Scientist: The target is a bacterial peroxiredoxin family protein: MSDRVSTPDNRVVVFLHSGEYDRVHQGLSIAAAATAAGRRVEVYLFWWALERFLLDRLDEPDFAGREDVADRFEARGMPTVRALLEHVRDSGLGTVAGCTGSLGALGSESKAGDSGIDVWLGWSAILQRTAGVADRFYL
The starting nanobody, numbered sequentially along its chain, is: DVQLQESGGGLVQAGGSLRLSCAASGSIDDFDVVGWWRQAPGKEREFVARINRNGYTTLADSVKGRFTISIDSAENTLALQMNRLKPEDTAVYYCFALDDGMYWGQGTQVTVSS

Predicted complex (target, then binder):
Amino acid sequence: MSDRVSTPDNRVVVFLHSGEYDRVHQGLSIAAAATAAGRRVEVYLFWWALERFLLDRLDEPDFAGREDVADRFEARGMPTVRALLEHVRDSGLGTVAGCTGSLGALGSESKAGDSGIDVWLGWSAILQRTAGVADRFYL
Amino acid sequence: DVQLQESGGGLVQAGGSLRLSCAASGSIDDFDVVGWWRQAPGKEREFVARINRNGYTTLADSVKGRFTISIDSAENTLALQMNRLKPEDTAVYYCFALDDGMYWGQGTQVTVSS
């Protein structure tokens, strides 16, 4: 007997534009918290955030001008961006989408297939998919 | 509407193998992600494995090195190859698919006897 379940529109959507480690980390912290609460989460990557993922710079807590924070981050064993991403994926509730416009602007099409990004969408499709989602975060 | 149908479950001795299949009513290549969850008696449903359109896989730590997930686009099926099965792998296994929705099959029972 088939059991068909549509995800309720209580999804959490995180738009990541900035490549700064603290912003990407904050966005994935939100995503991980959402999955822990049993909510479907969609992470959308643009520009410099997308580039960080494509270059696999997920374990580089580079807090420009704040070496004290970087040292404390490492000393306290805080989860890296990679660790948060793996939690989101392991939850079974999270997907990562890349912006095709950003991919083209970065000239990084050759890296797209290896990145672990689940789907590639333009803004028209992103707007359609995210219409009506209440919990939206831009970083 | 998406219909997902699992097959291949059954009873197997510890150390044995099983291969689960999931057939989709539409094209399996249209989803962002397809994969497997499982639910043991008295426990919450847990993630097992997923694969995206590019073949990038993620497996739960508890099954890494023992389970393999794959898509056969020509047959329009998702498969889970389960090797070196343990009694703790006993569960109902559910096929799932994601796009802007989330879809589940009805499940297939896997029982691993010690």
């Amino acid at each position: 007997m088939s059991d068909r379940v549509s995800t309720p529109d209580n999804r959490v959507v995180v738009f990541l534009h900035s490549g700064e480690y603290d912003r990407v980390h904050q966005g994935l912290s939100i995503a991980a918290a959402a999955t822990a609460a049993g909510r479907r989460v969609e992470v959308y990557l643009f520009w410099w955030a997308l580039e960080r993922f494509l270059l696999d710079r997920l374990d580089e807590p580079d807090f420009a001008g704040r070496e004290d924070v970087a040292d404390r981050f490492e000393a306290r064993g805080m989860p890296t961006v990679r660790a948060l991403l793996e939690h989101v994926r392991d939850s079974g509730l999270g997907t990562v989408a890349g912006c095709t416009g950003s991919l083209g602007a970065l000239g990084s099409e050759s890296k797209a297939g290896d990145s672990g990004i689940d789907v590639w969408l333009g803004w028209s499709a992103i707007l359609q998919r995210t219409a009506g989602v209440a919990d939206r975060f831009y970083l | 509407d998406v219909q997902l149908q699992e097959s291949g479950g059954g009873l197997v001795q510890a150390g044995g193998s099983l291969r689960l299949s999931c057939a989709a009513s539409g094209s399996i290549d249209d989803f962002d992600v397809v994969g497997w969850w499982r639910q043991a008696p008295g426990k919450e449903r847990e993630f097992v494995a997923r694969i995206n359109r590019n073949g990038y896989t993620t497996l739960a730590d508890s099954v890494k090195g023992r389970f393999t997930i794959s898509i056969d686009s020509a047959e329009n099926t998702l498969a889970l190859q389960m090797n070196r099965l343990k009694p703790e792998d006993t569960a109902v296994y559910y096929c799932f698919a994601l796009d802007d929705g989330m879809y589940w099959g009805q499940g297939t029972q896997v029982t691993v006897s010690s």

Colleague: Every structure and binding outcome here is a computed prediction, not a measurement.

Scientist: Is it true that leucine in place of the binder's Asn52, in CDR2, together with tyrosine in place of Asp99, in CDR3, would leave binding unaffected?

Colleague: No, predicted binding drops, so the starting design stays as the parent, the best design so far. The mutant trades two small polar side chains for larger, more hydrophobic ones. Neither it nor the parent settles reliably on the target, so there are no contacts to explain the drop or to separate the two substitutions.

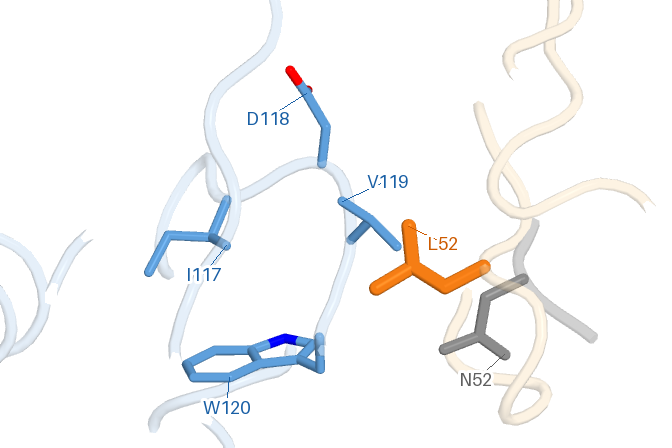
Leucine in place of Asn52 near target Ile117, Asp118, Val119 and Trp120, with the old binder laid onto the new pose, the old side chain gray, the new one orange and target residues blue. Each close-up shows one of several predicted models, with close polar atoms joined by dashes; the text counts only contacts that most of the models share.

Scientist: Does leucine in place of Val33, in CDR1, compromise binding relative to the parent?

Colleague: Yes, it is predicted to. Leucine keeps the position hydrophobic but is longer and branches farther from the backbone. The mutant's placement is as uncertain as the parent's, so the cause is unclear.

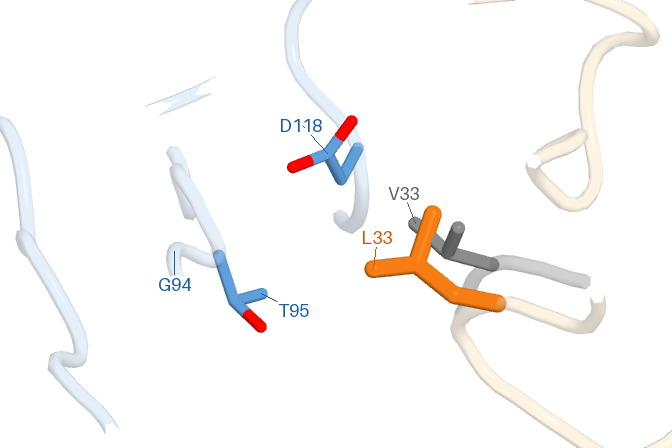
Leucine in place of Val33, with target Gly94, Thr95 and Asp118.

Scientist: Is it correct to say that the mutant with arginine in place of Val33 outperforms the parent?

Colleague: No, it is predicted to underperform, again without a dependable binding geometry. A larger hydrophobic residue and a long positive one both fare worse than valine, which hints that this position prefers a compact side chain.

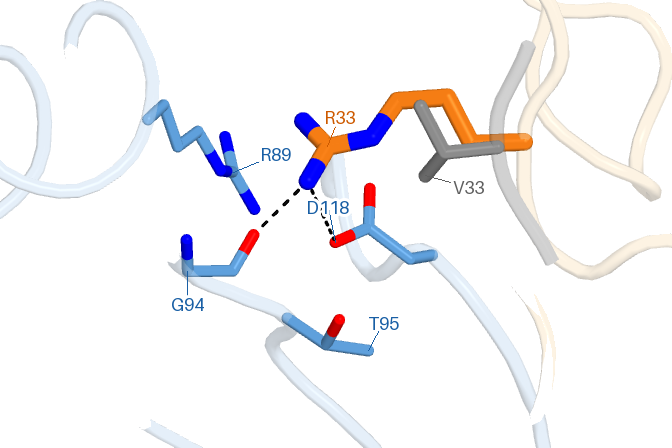
Arginine in place of Val33, with target Arg89, Gly94, Thr95 and Asp118.

Scientist: Would arginine in place of Tyr56, in CDR2, with glutamate in place of Asp100, in CDR3, leave binding unaffected?

Colleague: No, modelled binding falls, and the parent stays. One substitution swaps an aromatic ring for a positive charge and the other lengthens an acid. The complex is still too uncertain to show what either does.

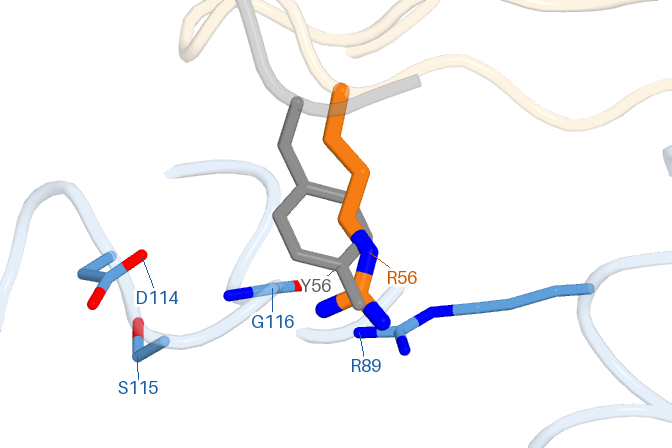
Arginine in place of Tyr56, with target Arg89, Asp114, Ser115 and Gly116.

Scientist: Does phenylalanine in place of Tyr56, with glutamate in place of Met102, in CDR3, compromise binding?

Colleague: No, it's a large predicted improvement, and this mutant becomes the parent. The nanobody now takes up a well-defined position where it had none. Its Phe56 rests against the target's Arg89, in a helix, and Gly116, in a loop, while its Glu102 forms a salt bridge with the target's Arg40.

Both make chemical sense. An aromatic ring can lie along an arginine side chain or the exposed backbone of a glycine, and glutamate offers a countercharge that methionine cannot. Because they arrive together, neither can take the credit alone.

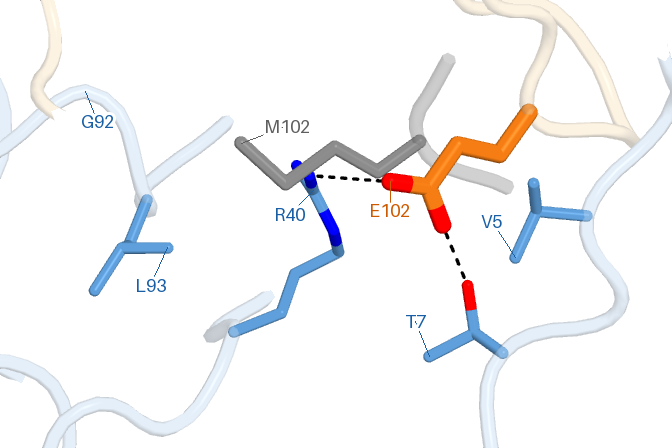
Glutamate in place of Met102, with target Val5, Thr7, Arg40, Gly92 and Leu93.

Scientist: Does the mutant with glutamate in place of Asp99 and asparagine in place of Glu102 outperform this parent?

Colleague: No, it is predicted to do far worse. In the parent, Asp99 only grazes the target's Arg129, while Glu102 pairs with Arg40. The mutant has no reliable placement at all. Neutral asparagine cannot make that salt bridge, which is a plausible cause, though the longer acid at 99 may contribute too.

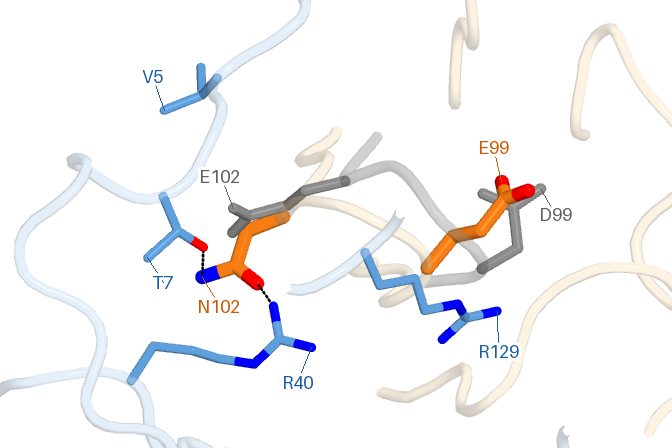
Asparagine in place of Glu102 and glutamate in place of Asp99, with target Val5, Thr7, Arg40 and Arg129.

Scientist: Is it true that phenylalanine in place of Asp99 would leave binding unaffected?

Colleague: No, predicted binding drops sharply. The ring merely brushes the target's Arg129, as the aspartate does, and the binder's Asp100 loses its packing against that arginine. The binder's Arg50 also comes close to the target's Arg89, a like charge. New contacts, a hydrogen bond from Asn54 to the backbone of target Ile117 and packing of Glu102 against Arg40, do not compensate.

A short acid probably suits this arginine-rich surface better than a ring. Glutamate at 99 also appears in a losing mutant, though alongside another substitution, so charge alone may not be enough.

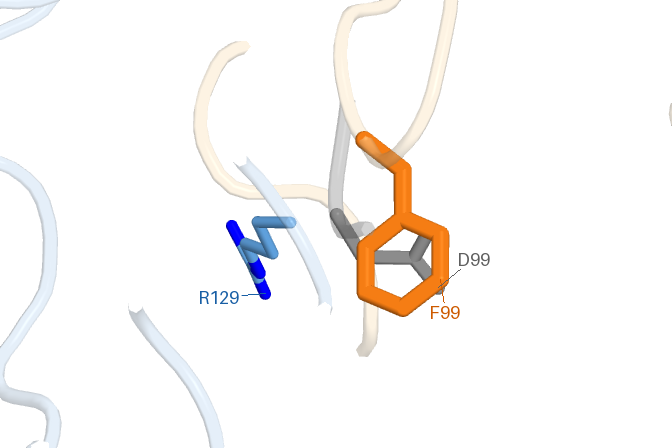
Phenylalanine in place of Asp99, with target Arg129.

Scientist: Does valine in place of Asn52, with tyrosine in place of Phe56, compromise binding?

Colleague: Yes, severely in the prediction, and the nanobody loses its defined position. In the parent, Asn52 lies against the target's Asp118 and hydrogen-bonds to it, which valine's side chain cannot do. Restoring tyrosine adds a hydroxyl to the ring that sits on Arg89 and Gly116. Either change could be responsible, or both.

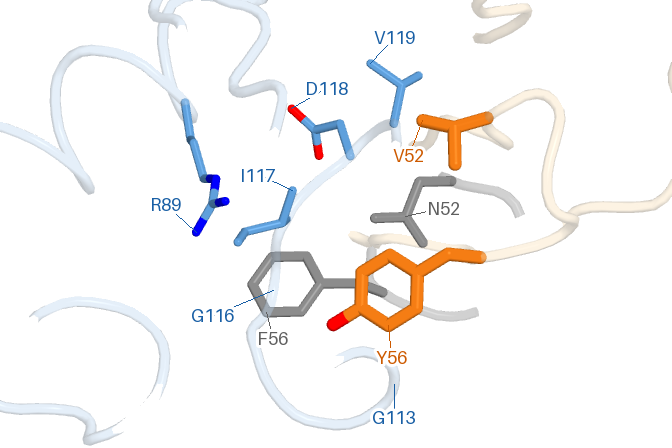
Valine in place of Asn52 and tyrosine in place of Phe56, with target Arg89, Gly113, Gly116, Ile117, Asp118 and Val119.

Scientist: Is the mutant with aspartate in place of Gly101, in CDR3, a better binder than the parent?

Colleague: No, it is predicted to be much weaker. Gly101 makes only glancing contact with the target's Arg4, so an acid might seem a natural partner, yet the mutant finds no convincing fit. The loop may need glycine's backbone freedom, or there may be no room for a side chain.

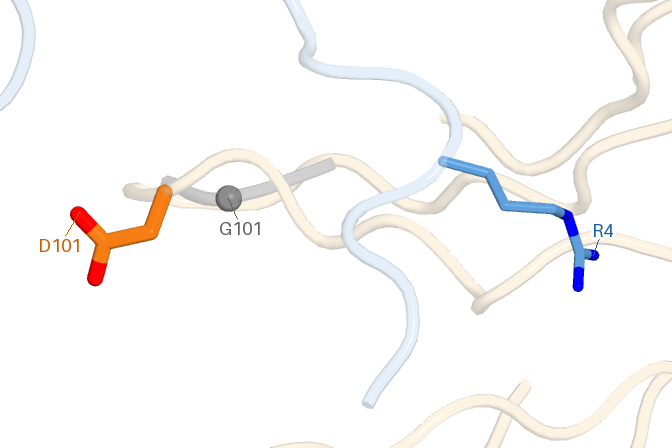
Aspartate in place of Gly101, with target Arg4.

Scientist: Would leucine in place of Tyr103, in CDR3, leave binding unaffected?

Colleague: No, predicted binding rises, and this mutant is the new parent. Tyr103 hardly reaches the target's Asp3, whereas leucine packs against Ser2 and Arg4 at the start of the target's chain. The binder's Asp99 also gains a salt bridge with Arg4. The smaller, flexible side chain may fit against the arginine's aliphatic stem and let CDR3 settle where the charges can pair.

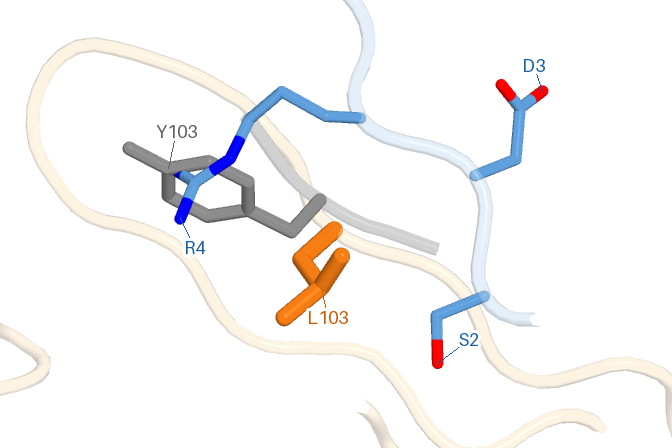
Leucine in place of Tyr103, with target Ser2, Asp3 and Arg4.

Scientist: Does arginine in place of Asn52 compromise binding?

Colleague: Yes, by a wide predicted margin. In this parent, Asn52 hydrogen-bonds to the backbone of target Ile117 and to Asp118, which it also packs against. Arginine could in principle pair with that aspartate, but the modelled complex becomes unreliable. The site probably needs a short polar group, which would also fit the losses in the double mutants carrying leucine or valine here.

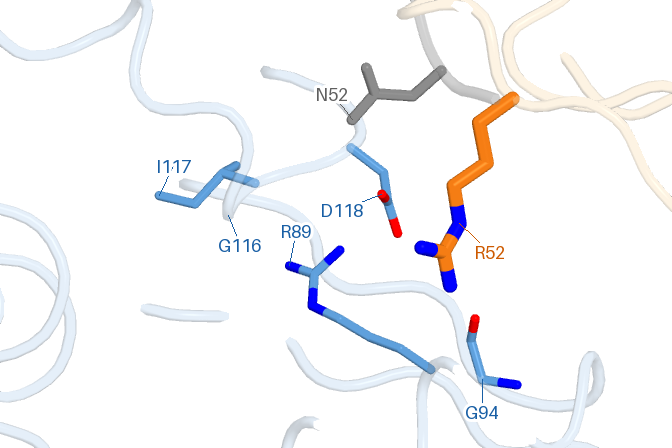
Arginine in place of Asn52, with target Arg89, Gly94, Gly116, Ile117 and Asp118.

Scientist: Is it correct to say that the mutant with valine in place of Leu59, in CDR2, outperforms the parent?

Colleague: No, the two are predicted to be on par, so leucine stays. Leu59 only skims the target's Asp90. Valine makes no lasting contact, while the neighboring Thr58 picks up packing against Asp90. Position 59 appears peripheral enough to tolerate this small change.

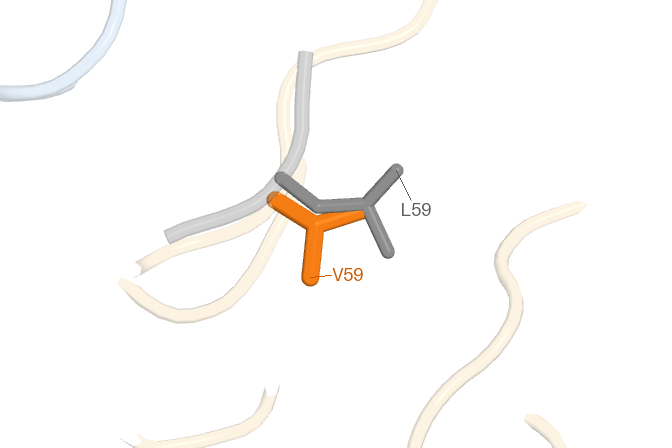
Valine in place of Leu59, with no target residue close enough to be drawn.

Scientist: Is it true that aspartate in place of Glu102 would leave binding unaffected?

Colleague: No, computed binding falls steeply. Both acids make a salt bridge with the target's Arg40 and a backbone-to-backbone hydrogen bond with Val5, so the contacts don't explain it. Aspartate is one methylene shorter and may strain to satisfy both at once, but that is only an inference.

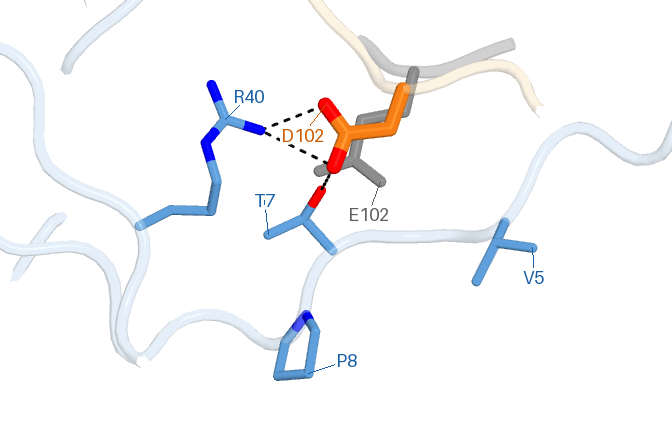
Aspartate in place of Glu102, with target Val5, Thr7, Pro8 and Arg40.

Scientist: Does serine in place of Thr58, in CDR2, compromise binding?

Colleague: No, it's a predicted improvement, and the mutant becomes the parent. Serine lies against the target's Arg89 just as threonine does. Elsewhere, Glu102 gains packing against target Val5, and Asn52 loses its hydrogen bond to the Ile117 backbone. Removing a methyl group may let the nanobody seat a little differently, though this exchange of contacts doesn't clearly account for the gain.

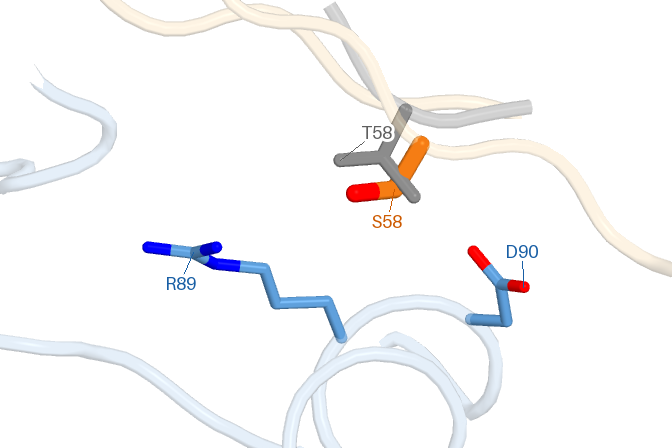
Serine in place of Thr58, with target Arg89 and Asp90.

Scientist: Does the mutant with aspartate in place of Phe96, at the base of CDR3, outperform the parent?

Colleague: No, it is predicted to underperform badly. Phe96 has only a slight contact with the target's Arg40, and aspartate keeps no steady contact at all. Farther off, the binder's Gln3 and Leu4 lose their hydrogen bonds to target Ser2, and Asp99 loses its salt bridge with Arg4. A new hydrogen bond from Asn54 to the Ile117 backbone doesn't make up for that. The ring probably supports the arrangement of CDR3 and the nearby framework.

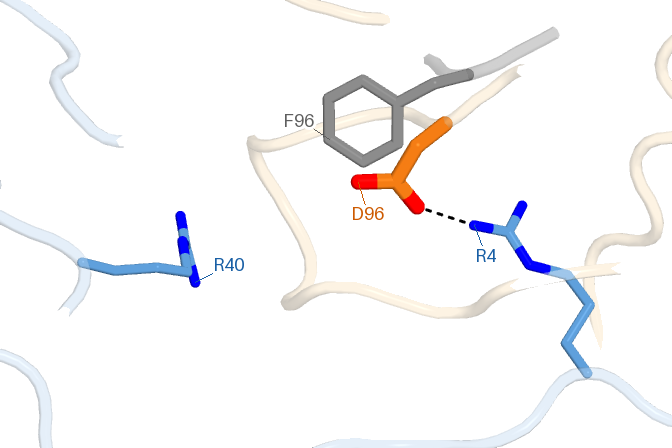
Aspartate in place of Phe96, with target Arg4 and Arg40.

Scientist: Which design comes out best overall?

Colleague: The one that carries phenylalanine in place of Tyr56, serine in place of Thr58, glutamate in place of Met102 and leucine in place of Tyr103. It is predicted to bind far better than the starting design, with a confidently modelled interface.

Its sequence is: DVQLQESGGGLVQAGGSLRLSCAASGSIDDFDVVGWWRQAPGKEREFVARINRNGFTSLADSVKGRFTISIDSAENTLALQMNRLKPEDTAVYYCFALDDGELWGQGTQVTVSS

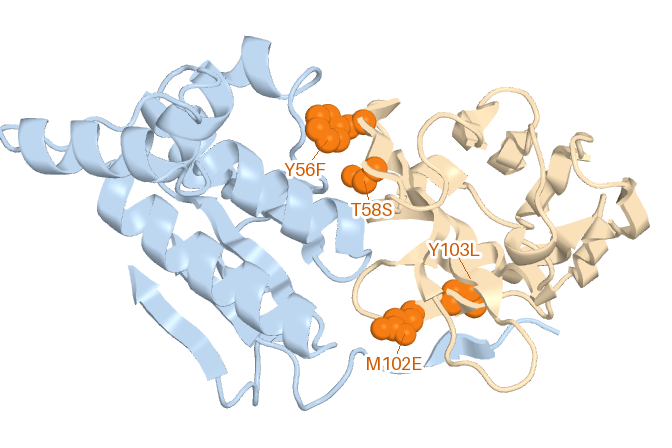
The whole final complex, with the target pale blue, the binder pale orange and the side chains that differ from the start as orange spheres.

Scientist: So what does this target want from a binder?

Colleague: The predictions favor well-placed acids facing its arginines: the binder's Glu102 with Arg40, Asp99 with Arg4, and Asp32 with Arg129. They also favor backbone hydrogen bonds to the target's first few residues, from Glu102 and the framework's Gln3, Leu4, Trp104 and Gln106, with leucine packing at 103.

In CDR2, they favor a short polar Asn52 and a basic Arg50 at the target's Asp118, with phenylalanine at 56 and a small serine at 58 against Arg89. The framework's Trp37 and Phe47 cover the target's stretch from Asp90 to Leu93, and Lys64 pairs with Asp90.

They disfavor larger side chains at 33 and 52, a ring at 99, a shorter acid at 102, and aspartate in place of Gly101 or Phe96, residues that may shape the loop despite making little contact. An opposite charge nearby is not enough: the modelled interface seems to reward it only when side-chain length and loop shape fit too.